The target was a VOC family protein from Hyphomicrobiales, or possibly one domain of it.

Target sequence: MLDHIGIHTHQLPLMKDFYETALAPLGYEKIFEHEDGAGFGQDGEISLWLVSTGHNGRGVNIALQSEDRLGVVRFYNAAMESGAKSNGGPSLRPQFHPDFFAAFVIDPDGNNLSAICRSPEWVEG

Starting nanobody (VHH), numbered sequentially along the chain: QVQLQESGGGLVQAGGSLRLSCATSTHLSSIAFVAWFRQAPGKEREFVAVLNLVGGGTDYANSVKNRFTISRDNAKNTVYLQMNSLKPEDTAVYYCAAELLSYYSRRGKYKLNWGQGTQVTVSS

All structures and binding effects described here were computed, not measured.

The first candidate, V54A in CDR2, was expected to bind less well than the starting design, the initial baseline. The binder's Val54 had rested against Tyr76, Asn77 and Met80 on a target helix. Alanine probably covered too little of this patch, although the variant could not be placed reliably.

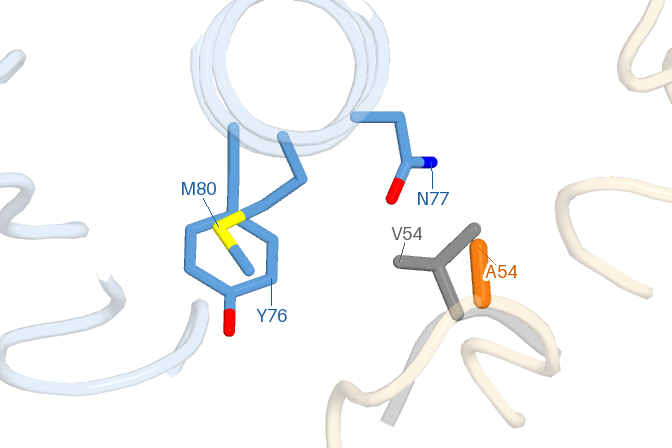
V54A beside the target's Tyr76, Asn77 and Met80, with the old side chain gray, the new one orange and target residues blue. Only one of the repeated predictions is pictured each time, with dashes for its possible hydrogen bonds; the text counts only contacts that most of the models share.

With Y104L, Y110N and L112F together in CDR3, the binder was predicted to hold the target far less firmly. Tyr104 had covered the target's Arg74, Asn77 and Ala78, Tyr110 its Pro25 and Arg74, and Leu112 its Leu70 and Glu124. Losing both rings around Arg74 may have mattered, but no dependable structure emerged and the mutations could not be separated.

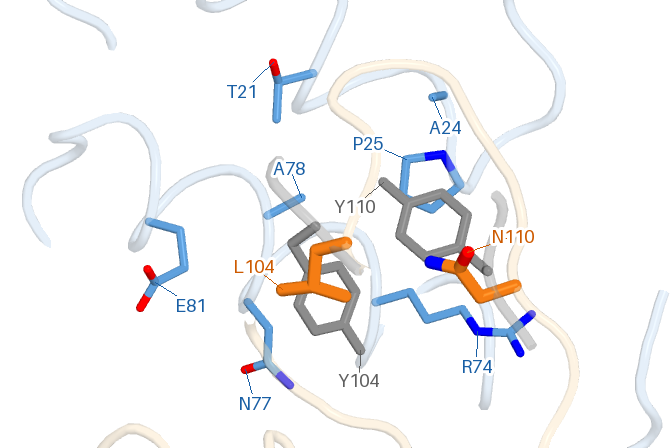
Y104L and Y110N laid onto the earlier pose, near the target's Pro25, Arg74, Asn77 and Ala78.

The computed binding outcome for V54D was a large loss against the baseline, and the binder's placement was uncertain. Aspartate is costly to strip of water, so it probably suited the target's Tyr76 and Met80 even less than alanine had.

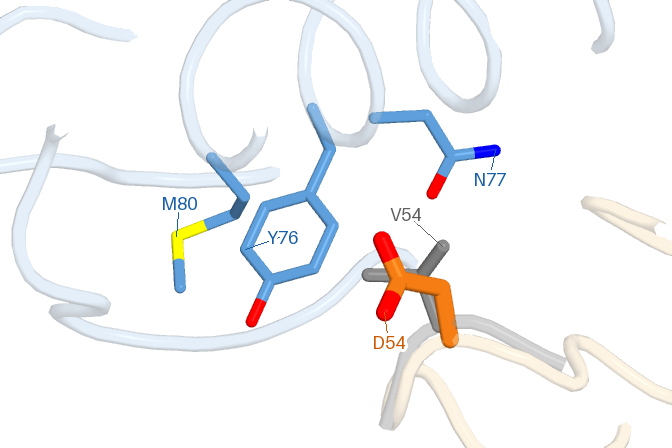
V54D beside the target's Tyr76, Asn77 and Met80.

When it came to V50I in CDR2, predicted binding got better. Valine had touched only Trp122, in a target loop, while isoleucine also reached the target's helical Val73. The extra carbon seemed to fill a hydrophobic gap between them. This became the baseline.

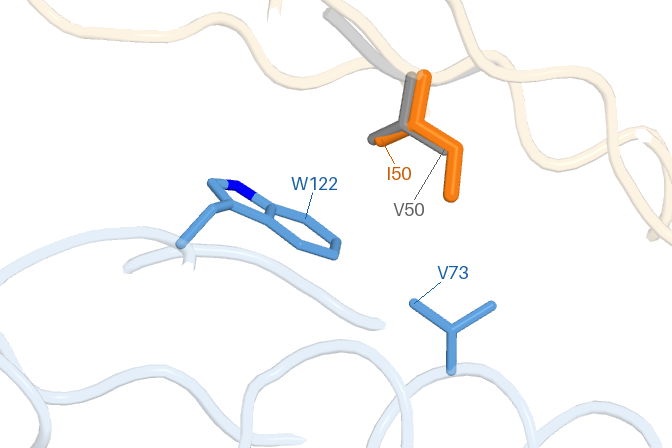
V50I with the target's Val73 and Trp122.

Once S105R was introduced in CDR3, binding was expected to stay about level. Serine had made no lasting contact, and arginine formed a salt bridge with the target's Glu81. Competition from water may have offset that attraction. The baseline was unchanged.

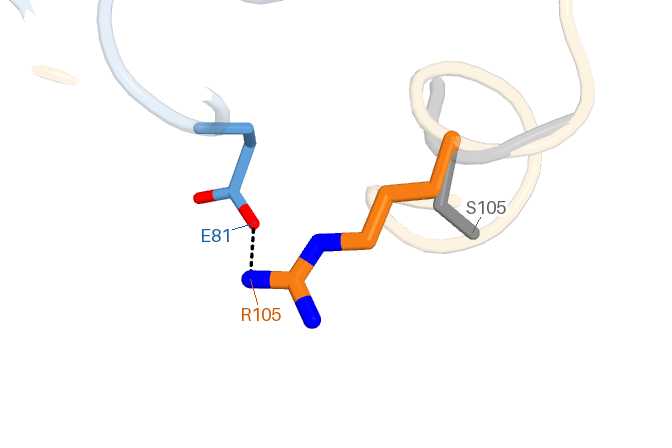
S105R with the target's Glu81.

With F33T in CDR1, the modelled binder held the target less firmly. The phenylalanine ring had lain against the target's Leu70, whereas threonine only grazed its Val73 and Asn77. The binder's Val54 also lost contact with Tyr76. A small polar residue apparently left this hydrophobic spot underfilled.

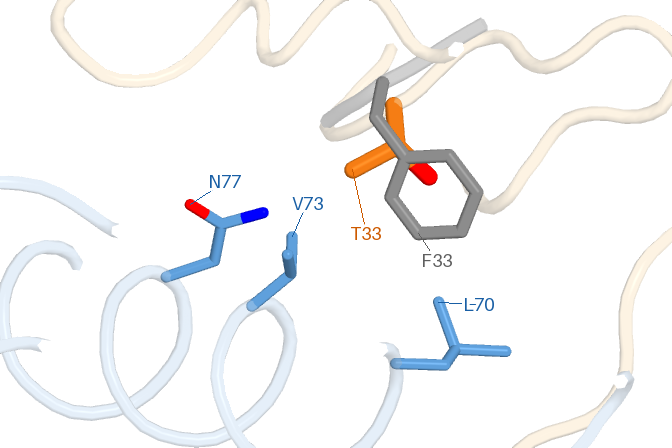
F33T near the target's Leu70, Val73 and Asn77.

For L101E in CDR3, the predicted outcome was a loss. Leucine had leaned on the target's Glu81, and glutamate put a second negative charge there. Repulsion plausibly explained why the binder shifted. It gained contacts with the target's Leu70, Trp122 and Val123, but Val54 left Tyr76 and Met80, and Tyr104 left Arg74.

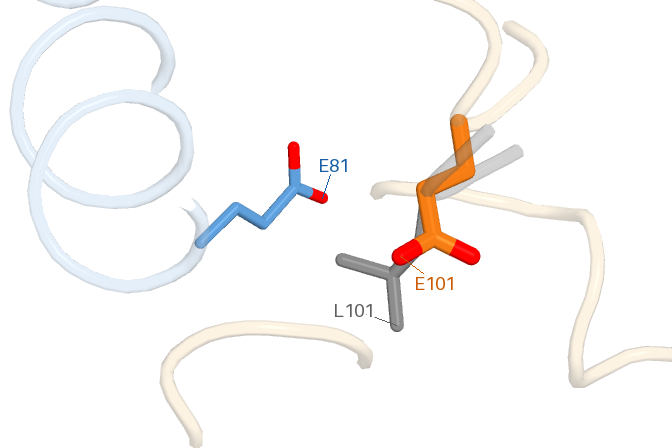
L101E beside the target's Glu81.

As for A32S in CDR1, computed binding improved. Alanine had only brushed the target's Asn77, while serine made both a side-chain and a backbone hydrogen bond to it. A hydroxyl evidently offered a polar partner with little added bulk. The binder's Leu112 gained contact with Leu70, though Ile50 lost Val73. This candidate became the baseline.

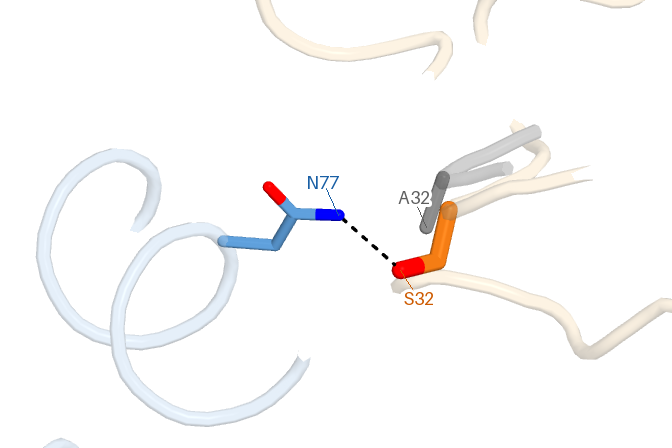
A32S with the target's Asn77.

Once D59T in CDR2 was combined with S105R and R106G in CDR3, binding was expected to increase. Thr59 gave up aspartate's salt bridge to the target's Arg69 and hydrogen bond to Trp122, and nestled against both Phe101 and Trp122, aromatics that may favor its methyl group. Arg105 again paired with Glu81, and Gly106 grazed Thr21 where arginine had made no stable contact. The binder's Ile50 regained Val73, while its Phe37 and Trp114 left Glu124. S105R alone had been neutral earlier, but no single mutation could be credited. All three entered the baseline.

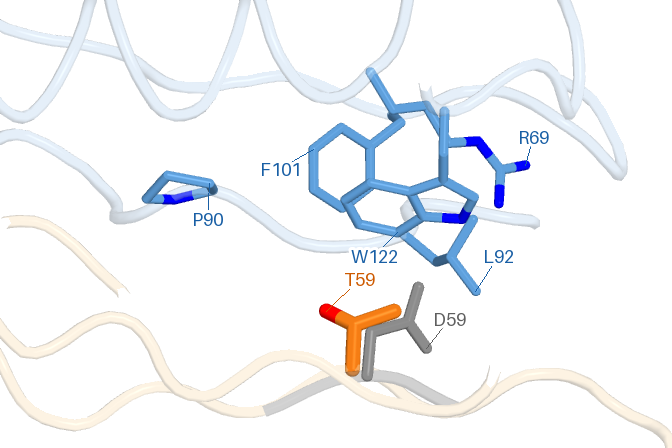
D59T among the target's Arg69, Phe101 and Trp122.

With V54D, R105N and L112G, the binder was predicted to grip far less firmly. The mutations removed side chains that had met the target's Asn77 and Met80, its Glu81, and its Leu70, respectively, and no trustworthy arrangement was found. V54D had been very damaging alone and might have sufficed here.

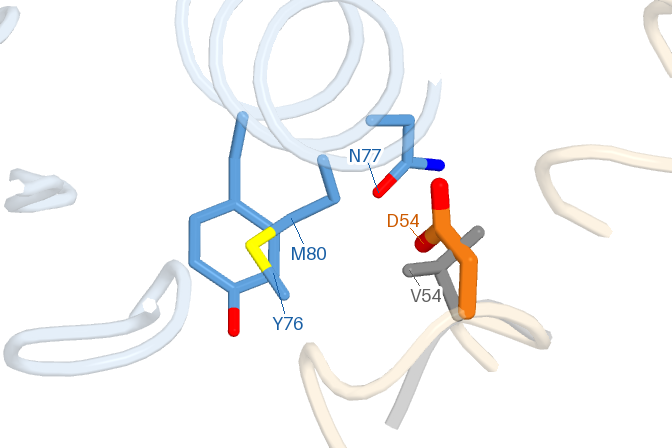
V54D laid onto the earlier pose, near the target's Tyr76, Asn77 and Met80.

The modelled outcome for E99D in CDR3 was a wash. The shorter aspartate kept the salt bridge to the target's Arg74, suggesting that charge mattered more than reach. The baseline kept glutamate.

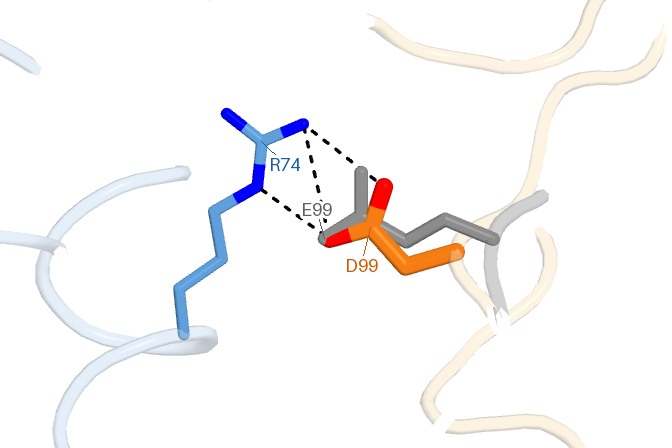
E99D with the target's Arg74.

When it came to S32Y, predicted binding got much worse. Serine had sat close enough to the target's Asn77 to hydrogen-bond through its backbone, so there was probably no room for a tyrosine ring. The variant's position on the target remained unresolved.

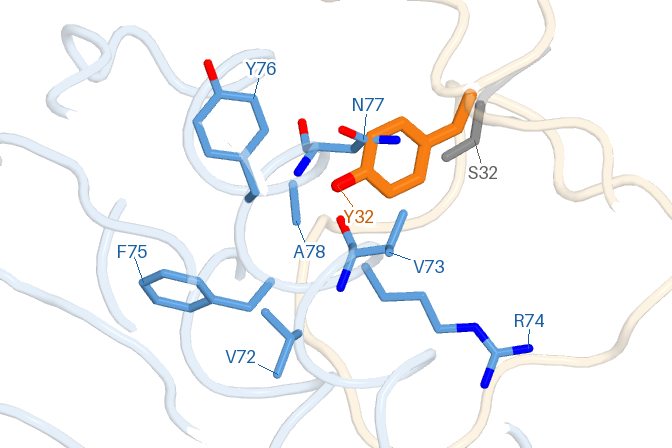
S32Y laid onto the earlier pose, by the target's Val73, Arg74, Tyr76 and Asn77.

Once T59D, Y104S and G106S were made together, binding was expected to decrease. Asp59 recovered its hydrogen bond to the target's Trp122 but lost Phe101. Ser104 kept none of tyrosine's contacts with Arg74, Asn77 and Ala78, and Ser106 made no lasting contact. The binder's Ile50 also left Val73. New contacts with the target's Glu124, including a salt bridge from framework Arg45, did not compensate. The missing ring was a plausible cause, but was not tested alone.

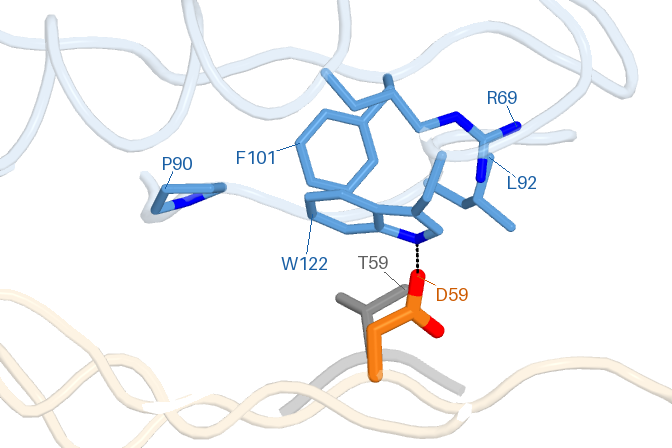
T59D among the target's Arg69, Phe101 and Trp122.

With S32E, L101K and L112V, the computed hold on the target was far weaker, and the complex could not be modelled with confidence. The replaced residues had engaged the target's Asn77, Glu81 and Leu70, respectively. Lysine might have complemented Glu81, but glutamate may have crowded Asn77 and valine fallen short of Leu70. Their individual effects remained unknown.

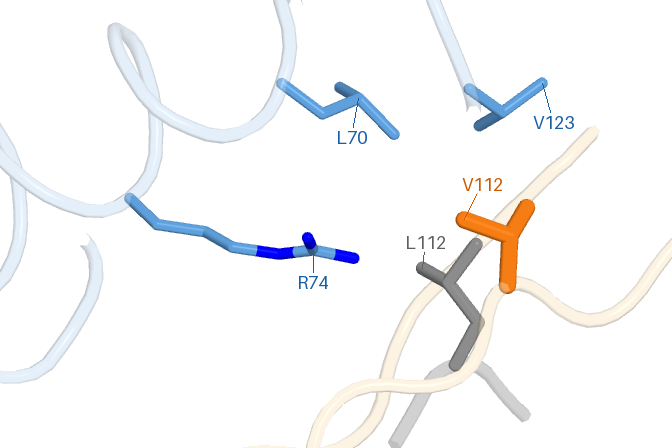
L112V near the target's Leu70, Arg74 and Val123.

The predicted outcome for N52F in CDR2 was a large loss. Asparagine had hydrogen-bonded to the target's Asn77, whereas phenylalanine lay against its Val73 and Pro90. The binder's Ser32 also lost both bonds to Asn77, and Ile50 lost Val73. New CDR3 contacts with the target's Asp17 and Glu81 apparently could not replace that polar network.

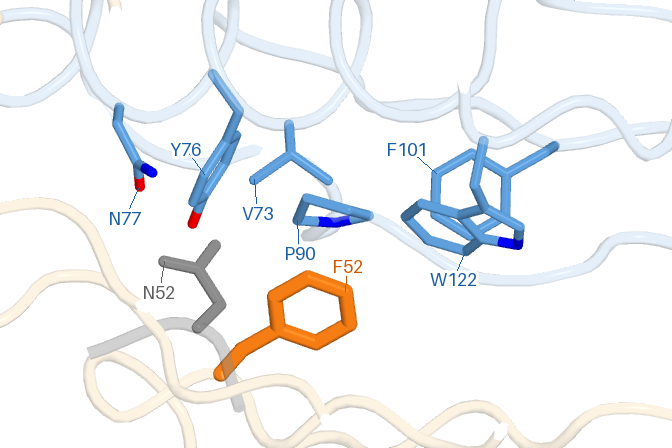
N52F among the target's Val73, Asn77 and Pro90.

As for N52D, modelled binding also got much worse. Aspartate hardly met the target's Asn77, and the binder shifted. It matches asparagine in size but is charged and cannot donate a side-chain hydrogen bond. Together with N52F, this suggested that the position needed a neutral polar group.

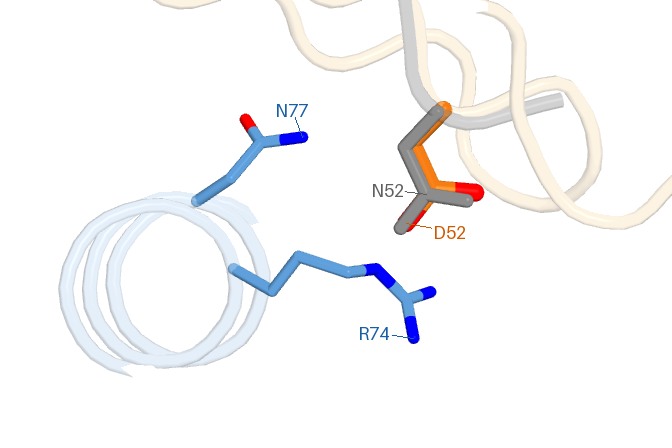
N52D near the target's Arg74 and Asn77, with the old binder laid onto the new pose.

Once E99R was introduced, binding was expected to fall sharply. Arginine replaced the acidic partner of the target's Arg74 with a bulkier, like-charged residue. No reliable structure resulted, but repulsion would fit the earlier tolerance of aspartate.

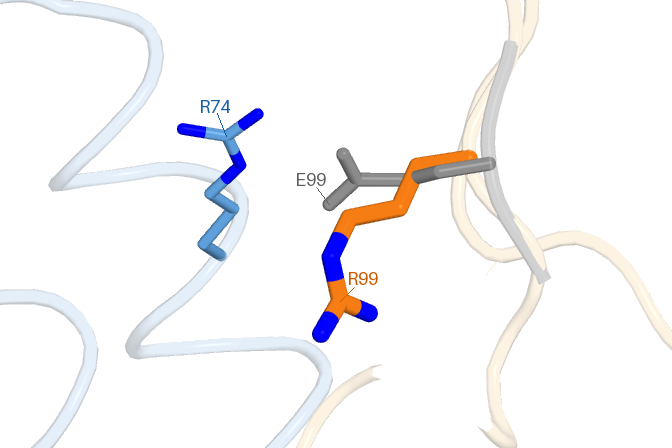
E99R laid onto the earlier pose, beside the target's Arg74.

With E99Y, Y104T and Y110L, the binder was predicted to hold on far less firmly, and its placement was again uncertain. All three original residues had contacted the target's Arg74, so it probably lost its salt bridge and both neighboring tyrosines at once. The loss could not be assigned to one mutation.

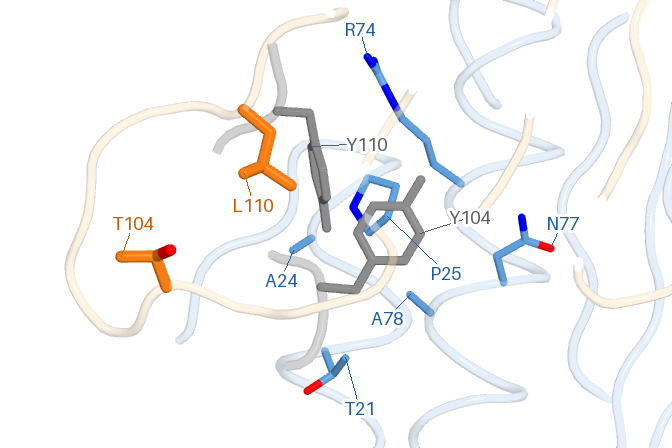
Y110L and Y104T laid onto the earlier pose, near the target's Pro25, Arg74, Asn77 and Ala78.

The best design overall carried A32S, V50I, D59T, S105R and R106G. It was predicted to bind far better than the start, with moderate confidence in the modelled interface.

Final sequence: QVQLQESGGGLVQAGGSLRLSCATSTHLSSISFVAWFRQAPGKEREFVAILNLVGGGTTYANSVKNRFTISRDNAKNTVYLQMNSLKPEDTAVYYCAAELLSYYRGRGKYKLNWGQGTQVTVSS

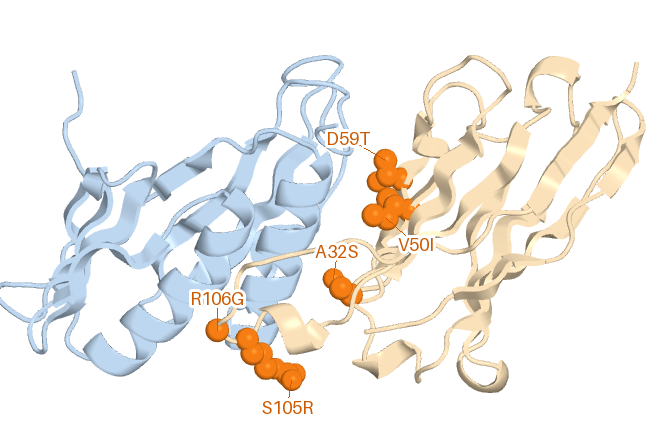
The whole final complex, with the target pale blue, the binder pale orange and side chains that differ from the start as orange spheres.

The predictions favored a binder that covered the target's helical face from Leu70 to Glu81 and reached Phe101 and Trp122. The target's Asn77 was best served by compact, neutral hydrogen-bonding residues, Ser32 and Asn52. Its Arg74 called for an acid at binder position 99, either glutamate or aspartate. The binder's Tyr104 and Tyr110 also flanked Arg74, though they were only changed in combinations.

Around these polar contacts, the predictions favored hydrophobic side chains: Phe33 against the target's Leu70 and Val73, Ile50 between Val73 and Trp122, and Val54 against Met80. With less direct evidence, they supported Thr59 by Phe101 and Trp122, and Leu112 by Leu70. They disfavored bulk at binder position 32, an aromatic ring or acid at 52, a small residue at 33, alanine or aspartate at 54, and like charges facing the target's Arg74 or Glu81. An added salt bridge to Glu81 brought no predicted gain by itself.